# Nanobody design against a Cloeon dipterum cystatin domain-containing protein

Target sequence: MSRVVCGGAAPARDASDEVQNVCDQVKPRVEQILGASLTQYRALKYRPQTVAGINYFVKVDTGNGNFLHLRIYKNLKGEVELSGLQEGKTELEEIEYFERHLNFD

Starting nanobody, numbered sequentially: QVQLVESGGGSVQPGESLRLSCQASGRSISDALMAWYRQAPGKQRELVARISSSGSTKYGDSAWGRFTISRDNTRNTVYLQMTSLNVEDTAVYYCNGVWVSESEFNPFQFYWGRGTQVTVSS

The two are predicted to dock like this:
């Protein structure tokens, strides 16, 4: 059974060049929050959520077995903002919806 | 308006300890990511330690095993306990706080203290 619900996050997909570009736009803010420069920063998987614009929930490989989950909002004008960050994720941990906030557990 | 004020810096000899404090005002730190950074002359600013609102900590390579970050939400204060200090720890130490905004168009708000000098010399 496949049903798309408005405002819900879609199933996880492989990241595309567009998703990588969205992640790249927020990379300076990610680095500011983490207090570190990220030499590896590759989007692997993501889930989109249709809102007034799009929320992207993206699994990012930062190297050495370290992964982030990012929440990124792109509005109807195409402006991109980081709206959530989770650190300490594992490779096999599924990318999922999470609320706006900072979570480092 | 959030304000962060560092204290506890000073001059010490190698091997000694110092405790830095960062007093926040204008907003509770209970839901903030708090951190200490430092900048030595001629070097880039680097993360020393950070502590999440839930108490999870992370340390920069320079602090490894010698420094401890902690928070006291009732005093709205973050601390950096520094032990086994050496001359390479000489720097200005800055407090940083990151809060989540209710606005979707600027969801993270960063605040910095003006810093406190730590000098380690024999």
């Amino acid at each position: 059974m496949s049903r798309v619900v408005c405002g819900g996050a879609a199933p996880a997909r492989d990241a595309s060049d567009e998703v990588q570009n969205v992640c790249d736009q927020v990379k300076p803010r990610v680095e500011q929050i983490l207090g570190a420069s990220l030499t590896q920063y590759r989007a692997l998987k993501y889930r989109p959520q249709t809102v007034a614009g799009i929320n992207y929930f993206v699994k990012v490989d930062t190297g050495n077995g370290n992964f982030l989950h990012l929440r990124i909002y792109k509005n109807l004008k195409g402006e991109v903002e980081l709206s959530g960050l989770q650190e300490g994720k594992t490779e096999l941990e599924e990318i999922e919806y999470f609320e706006r906030h900072l979570n480092f557990d | 308006q959030v304000q962060l004020v560092e204290s506890g810096g000073g001059s010490v000899q190698p091997g000694e300890s110092l405790r830095l404090s960062c007093q926040a005002s204008g907003r509770s730190i209970s839901d903030a990511l708090m951190a200490w950074y430092r900048q030595a002359p001629g070097k880039q600013r680097e993360l020393v330690a950070r502590i999440s609102s839930s108490g999870s900590t992370k340390y920069g390579d320079s602090a490894w095993g010698r420094f401890t970050i902690s928070r006291d939400n009732t005093r709205n204060t973050v601390y950096l306990q520094m032990t086994s200090l050496n001359v390479e720890d000489t720097a200005v130490y800055y407090c940083n706080g990151v809060w989540v905004s209710e606005s979707e168009f600027n969801p993270f708000q960063f605040y910095w203290g003006r810093g406190t000098q730590v000098t380690v010399s024999s």

Nothing was assayed; all structures and effects on binding are computed predictions.

## 1. Position 106

What mutating the binder's asparagine 106 to proline did to predicted binding was strengthen it, making this the incumbent. Asn106, in CDR3, had grazed the target's Arg29 and Glu81; proline grazed only Glu81. Nearby, the binder's Val100, Glu104 and Phe105 gained contacts with the target's Leu102, Arg100 and Tyr73 respectively, although Ser56 and Val98 lost contacts. Proline's restricted backbone may have organized the loop.

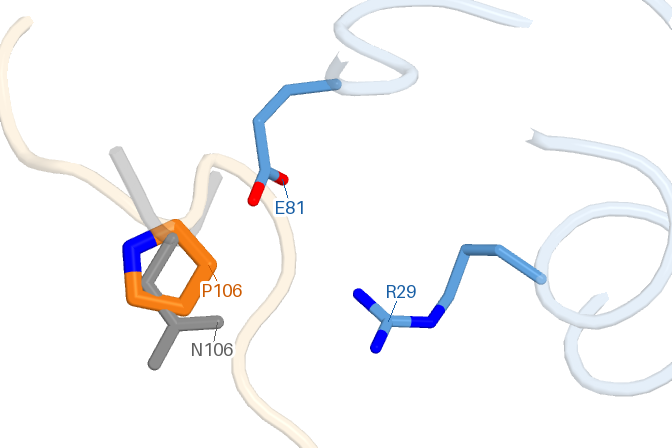
Asparagine 106 to proline beside Arg29 and Glu81, with the old side chain gray, the new one orange and target residues blue. In every panel, a dashed line is a polar contact in that particular model; the discussion ignores those that don't recur across predictions.

## 2. Positions 98 and 108

The variant combining valine 98 to tryptophan and phenylalanine 108 to tyrosine, both in CDR3, was predicted to bind far less tightly than the incumbent. It could not be placed reliably. Phe108 had nestled among the target's Ile33, Leu82, Ser83, Gly84 and Leu102, with Val98 brushing Leu102. Extra bulk or a hydroxyl may not suit this largely nonpolar patch.

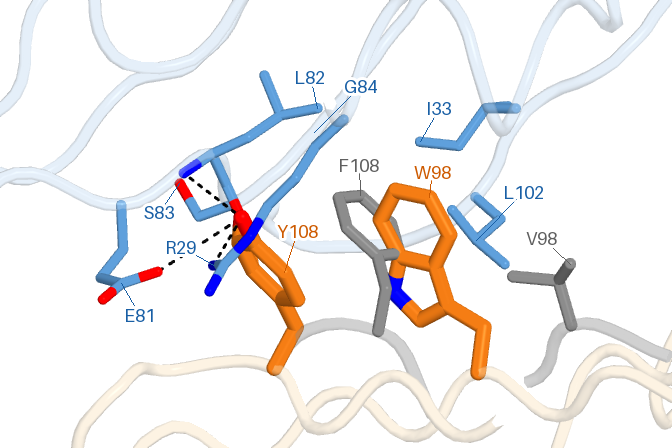
Phenylalanine 108 to tyrosine and valine 98 to tryptophan, with target residues including Ile33, Leu82 and Leu102.

## 3. Positions 54, 104 and 105

As a result of serine 54 to aspartate, glutamate 104 to serine and phenylalanine 105 to proline, much predicted affinity was lost. No dependable pose emerged. In CDR2, Ser54 had hydrogen-bonded to the target's Asp105, which aspartate could repel. In CDR3, Glu104 had bonded through its backbone to the target's Arg100, and Phe105 had lain against Tyr73, Glu81 and Arg100.

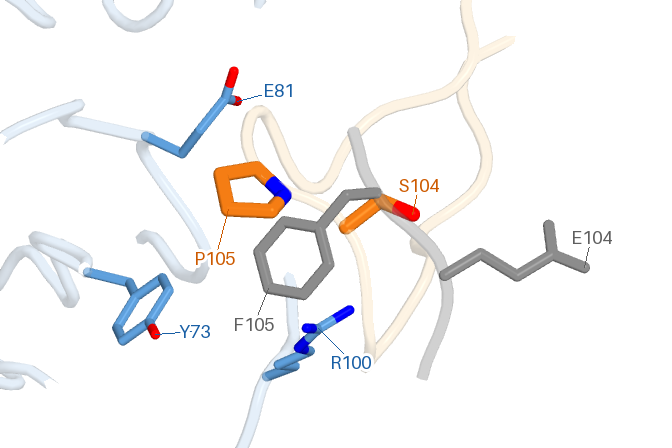
Phenylalanine 105 to proline and glutamate 104 to serine, overlaid on the earlier pose near the target's Tyr73, Glu81 and Arg100.

## 4. Positions 58 and 98

Here lysine 58 to tyrosine and valine 98 to isoleucine raised predicted binding, and both were carried forward. Tyr58, in CDR2, gave up a salt bridge to the target's Glu87 and made no steady contact. Ile98 packed against the target's Ile33 and Leu102, where valine had only skimmed Leu102. The extra carbon plausibly filled nonpolar space, though neither mutation was tried alone.

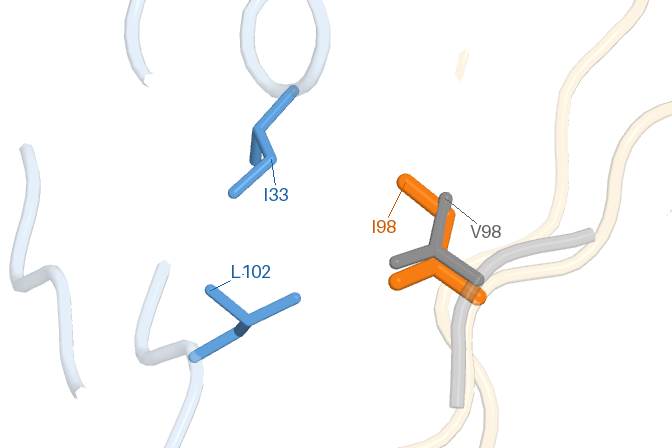
Valine 98 to isoleucine beside the target's Ile33 and Leu102.

## 5. Positions 31 and 101

Together, aspartate 31 to asparagine and serine 101 to glutamate weakened predicted binding. Position 31, in CDR1, had no lasting target contact either way. In CDR3, Glu101 lost serine's backbone hydrogen bond to the target's Arg100, while the binder's Glu102 gained one. The binder's Val100, Phe105 and Pro107 also lost packing, suggesting a shifted loop.

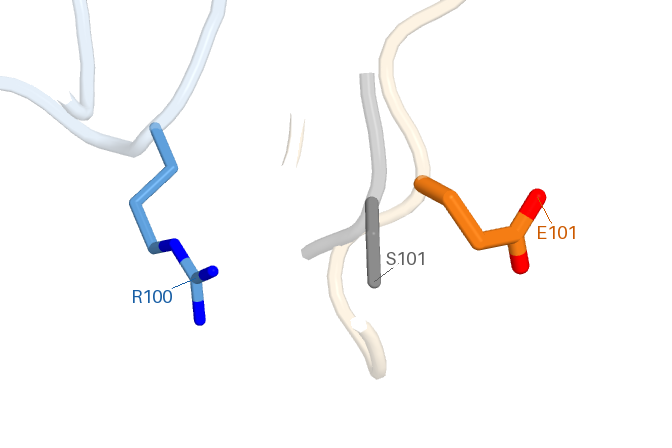
Serine 101 to glutamate beside the target's Arg100.

## 6. Positions 105 and 109

With phenylalanine 105 to lysine and glutamine 109 to serine, the variant was expected to bind far less tightly than the incumbent. Lys105 only brushed the target's Glu81, giving up the ring's packing on Tyr73 and Arg100. The backbone bond to Arg100 moved from the binder's Glu104 to Ser103. Position 109 stayed clear of the target, so any part it played was probably indirect.

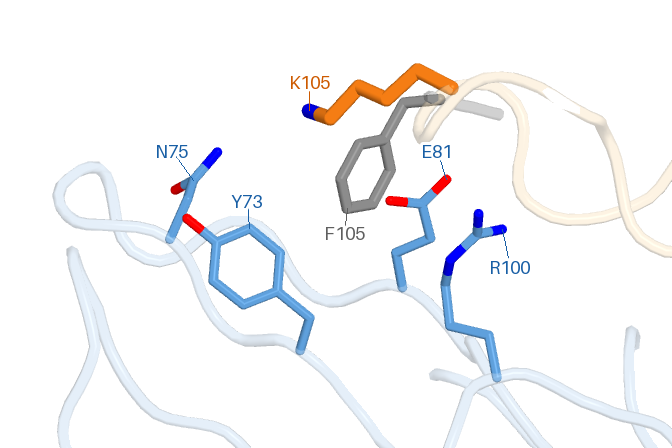
Phenylalanine 105 to lysine near the target's Tyr73, Asn75, Glu81 and Arg100.

## 7. Position 106

As a result of proline 106 to threonine, modelled affinity fell. Threonine lost the light touch on the target's Glu81. The three neighboring contacts gained in step 1 also vanished, although the binder's Glu102 picked up a backbone bond to the target's Arg100. This supported a loop-shaping role for proline.

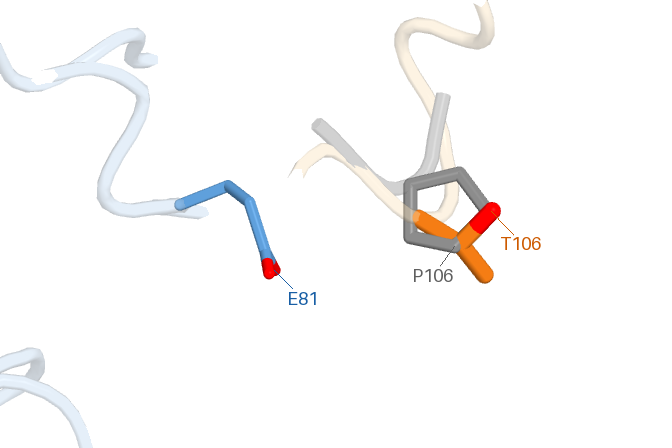
Proline 106 to threonine near the target's Glu81.

## 8. Position 105

Here phenylalanine 105 to proline lowered predicted binding. Packing against the target's Tyr73, Glu81 and Arg100 dwindled to a graze of Glu81, and the binder's Glu104 lost its backbone bond to Arg100. Proline, which has no backbone NH to donate, apparently offered nothing to replace the aromatic contacts.

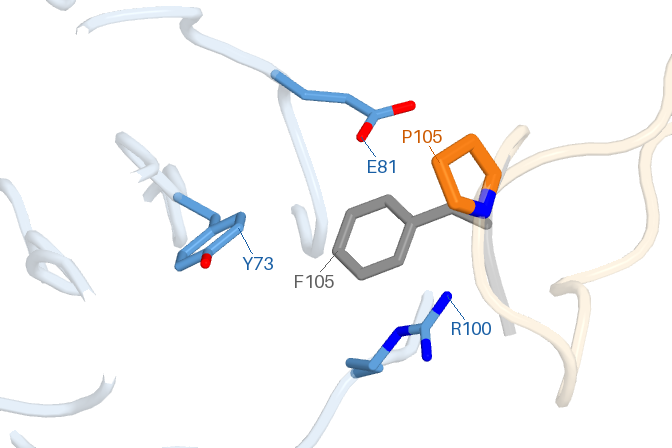
Phenylalanine 105 to proline near the target's Tyr73, Glu81 and Arg100.

## 9. Positions 33, 100 and 103

What leucine 33 to glycine, valine 100 to isoleucine and serine 103 to arginine did to computed binding was weaken it greatly. The pose became uncertain. Glycine removed a CDR1 side chain that had covered the target's Leu102 and Phe104. Val100 had fitted against the target's Arg100, His101 and Leu102, and Ser103 had skimmed Arg100, which another arginine might repel. Any of the three could have contributed.

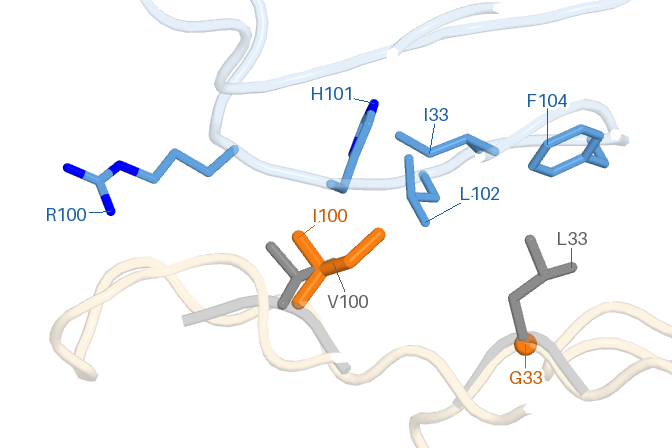
Valine 100 to isoleucine and leucine 33 to glycine, overlaid on the earlier pose near the target's Arg100, His101, Leu102 and Phe104.

## 10. Positions 54, 56 and 103

The variant with serine 54 to proline, serine 56 to threonine and serine 103 to alanine was predicted to bind much more weakly than the incumbent. Both CDR2 serines had hydrogen-bonded to the target's Asp105, and both bonds went, possibly explaining part of the drop. Thr56 instead bonded to the backbone of the target's Phe104 and packed on Phe104 and Asp105. Ala103 still grazed the target's Arg100.

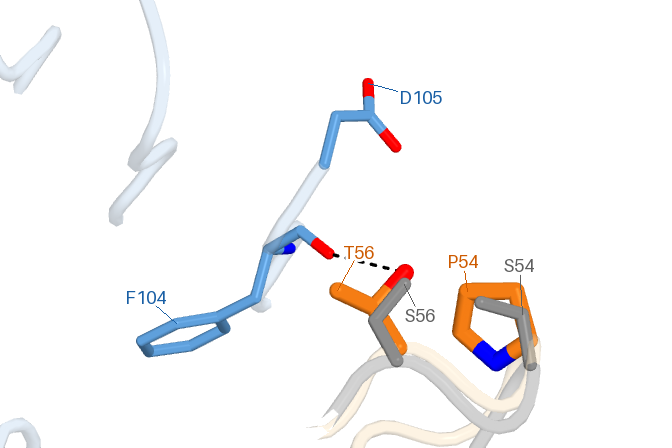
Serine 56 to threonine and serine 54 to proline beside the target's Phe104 and Asp105.

## 11. Positions 104, 105 and 108

With glutamate 104 to tyrosine, phenylalanine 105 to serine and phenylalanine 108 to leucine, predicted affinity fell sharply. Tyr104 traded a backbone bond to the target's Arg100 for packing on Tyr73, while Ser105 held no steady contact. Leu108 kept the target's Leu82 and Ser83 but lost Ile33, Gly84 and Leu102, suggesting that it was too small to span the patch.

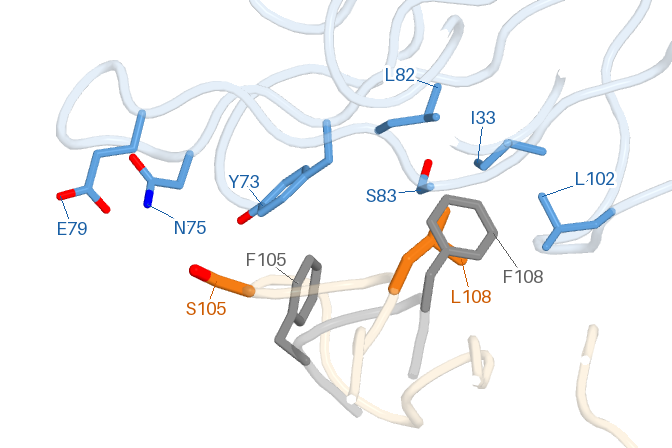
Phenylalanine 108 to leucine and phenylalanine 105 to serine, with target residues including Ile33, Tyr73, Leu82 and Leu102.

## 12. Positions 33 and 105

Here leucine 33 to tyrosine and phenylalanine 105 to aspartate greatly lowered modelled binding. No trustworthy pose was found. Tyrosine may have crowded the target's Leu102 and Phe104, where leucine had fitted, while aspartate may have put a negative charge beside the target's Glu81.

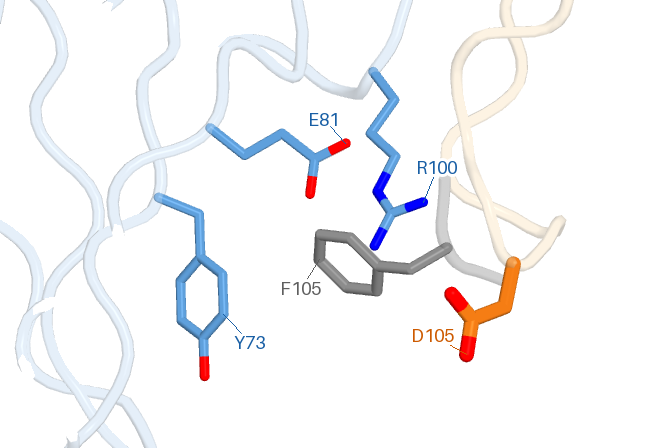
Phenylalanine 105 to aspartate, overlaid on the earlier pose near the target's Tyr73, Glu81 and Arg100.

## 13. Positions 58, 98 and 101

Tyrosine 58 to lysine, isoleucine 98 to valine and serine 101 to glycine together weakened predicted binding greatly. The salt bridge to the target's Glu87 returned, and the binder's Glu104 formed another with Arg71. However, Val98 lost the target's Ile33, and Val100 lost His101 and Leu102. Gly101 kept the backbone bond to the target's Arg100 but may have loosened the loop. Salt bridges seemingly did not offset the lost packing.

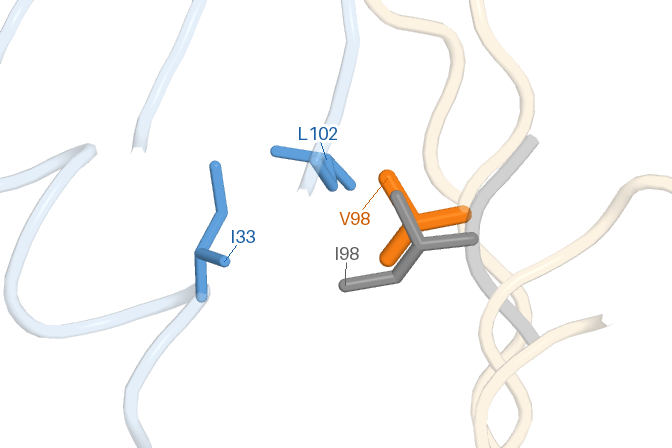
Isoleucine 98 to valine beside the target's Ile33 and Leu102.

## 14. Position 52

Taken alone, serine 52 to valine was predicted to leave binding far weaker than the incumbent's. The complex could not be modelled with confidence. Ser52, in CDR2, had rested against the target's Phe104. Although valine is more hydrophobic, its branched side chain may not fit there, or the hydroxyl may have supported the loop.

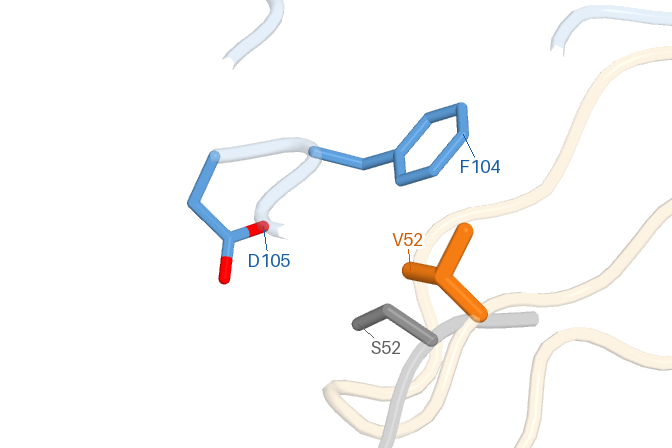
Serine 52 to valine, with the target's Phe104 and Asp105.

## 15. Positions 54 and 98

As a result of serine 54 to glycine and isoleucine 98 to proline, computed affinity dropped steeply. Again the pose was unresolved. Glycine removed the hydroxyl that had bonded to the target's Asp105. Proline replaced a side chain packed on the target's Ile33 and Leu102, and may have distorted the base of CDR3.

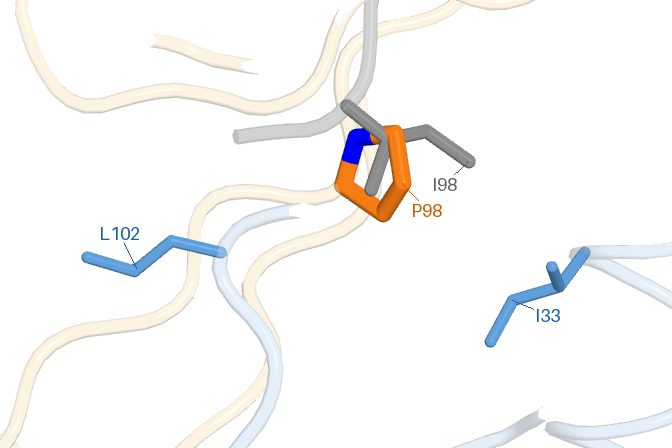
Isoleucine 98 to proline, with the target's Ile33 and Leu102.

## 16. Positions 101, 104 and 105

Here serine 101 to glutamate, glutamate 104 to proline and phenylalanine 105 to lysine raised predicted binding, and all three entered the incumbent. Pro104 made no steady contact, and Phe105's packing was gone. Yet Glu101 kept the backbone bond to the target's Arg100, Lys105 made another, and Pro107 now packed against that arginine. Glu101 and Lys105 had each appeared in a losing variant, so their value probably depended on context, perhaps a turn set by Pro104.

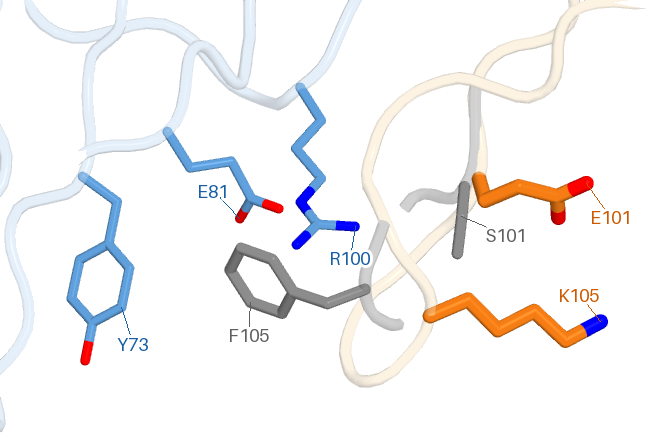
Phenylalanine 105 to lysine and serine 101 to glutamate near the target's Tyr73, Glu81 and Arg100.

## 17. Positions 106 and 107

What proline 106 to glycine and proline 107 to tyrosine did to predicted binding was weaken it greatly. Tyr107 retained packing on the target's Glu81, Ser83 and Arg100, while position 106 went from grazing Arg100 to grazing Glu81. The binder's Val100, Glu101 and Lys105 all lost contact with the target's Arg100, despite a new salt bridge to it from Glu102. Removing both prolines probably relaxed the loop.

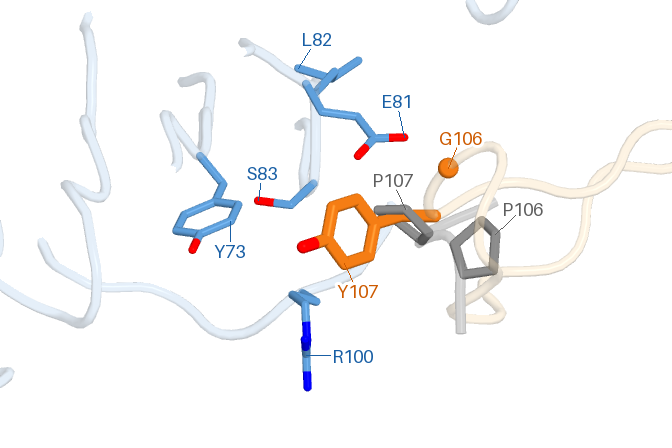
Proline 107 to tyrosine and proline 106 to glycine, with target residues including Glu81, Ser83 and Arg100.

## The best design

The step 16 variant was best overall, with a confidently modelled interface and far stronger predicted binding than the start. It carried Tyr58, Ile98, Glu101, Pro104, Lys105 and Pro106.

Final sequence: QVQLVESGGGSVQPGESLRLSCQASGRSISDALMAWYRQAPGKQRELVARISSSGSTYYGDSAWGRFTISRDNTRNTVYLQMTSLNVEDTAVYYCNGIWVEESPKPPFQFYWGRGTQVTVSS

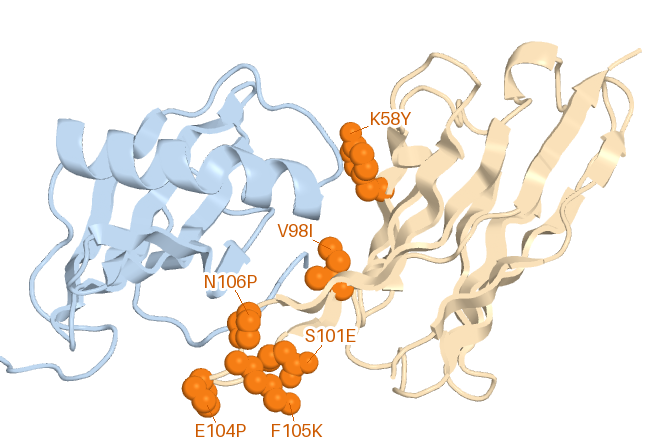
The final complex, with the target pale blue, the binder pale orange and side chains differing from the start as orange spheres.

## What this target wants

The predictions favored closely fitted nonpolar side chains around the target's Ile33, Leu82, Leu102 and Phe104, supplied by the binder's Leu33, Ile98, Val100 and Phe108. The binder's Phe110 covered the target's helix at Arg29, Gln32 and Ile33. Framework residues Tyr37 and Leu47 met the target's Gly35, and Arg50 bonded to the backbone of its Leu34; these four binder positions were never varied.

The predictions also favored a proline-rich CDR3 offering backbone hydrogen bonds to the target's Arg100, and a small serine at binder position 52. Serine 54 appeared worth keeping, though it was never changed alone and lacked a steady contact in the final model.

They disfavored replacing Pro106, and replacing Phe105 without compensating changes in the loop. Variants that altered Leu33 or Phe108, or put tryptophan or proline at 98, also fared badly, though always alongside other mutations. Added salt bridges did not rescue variants that lost packing.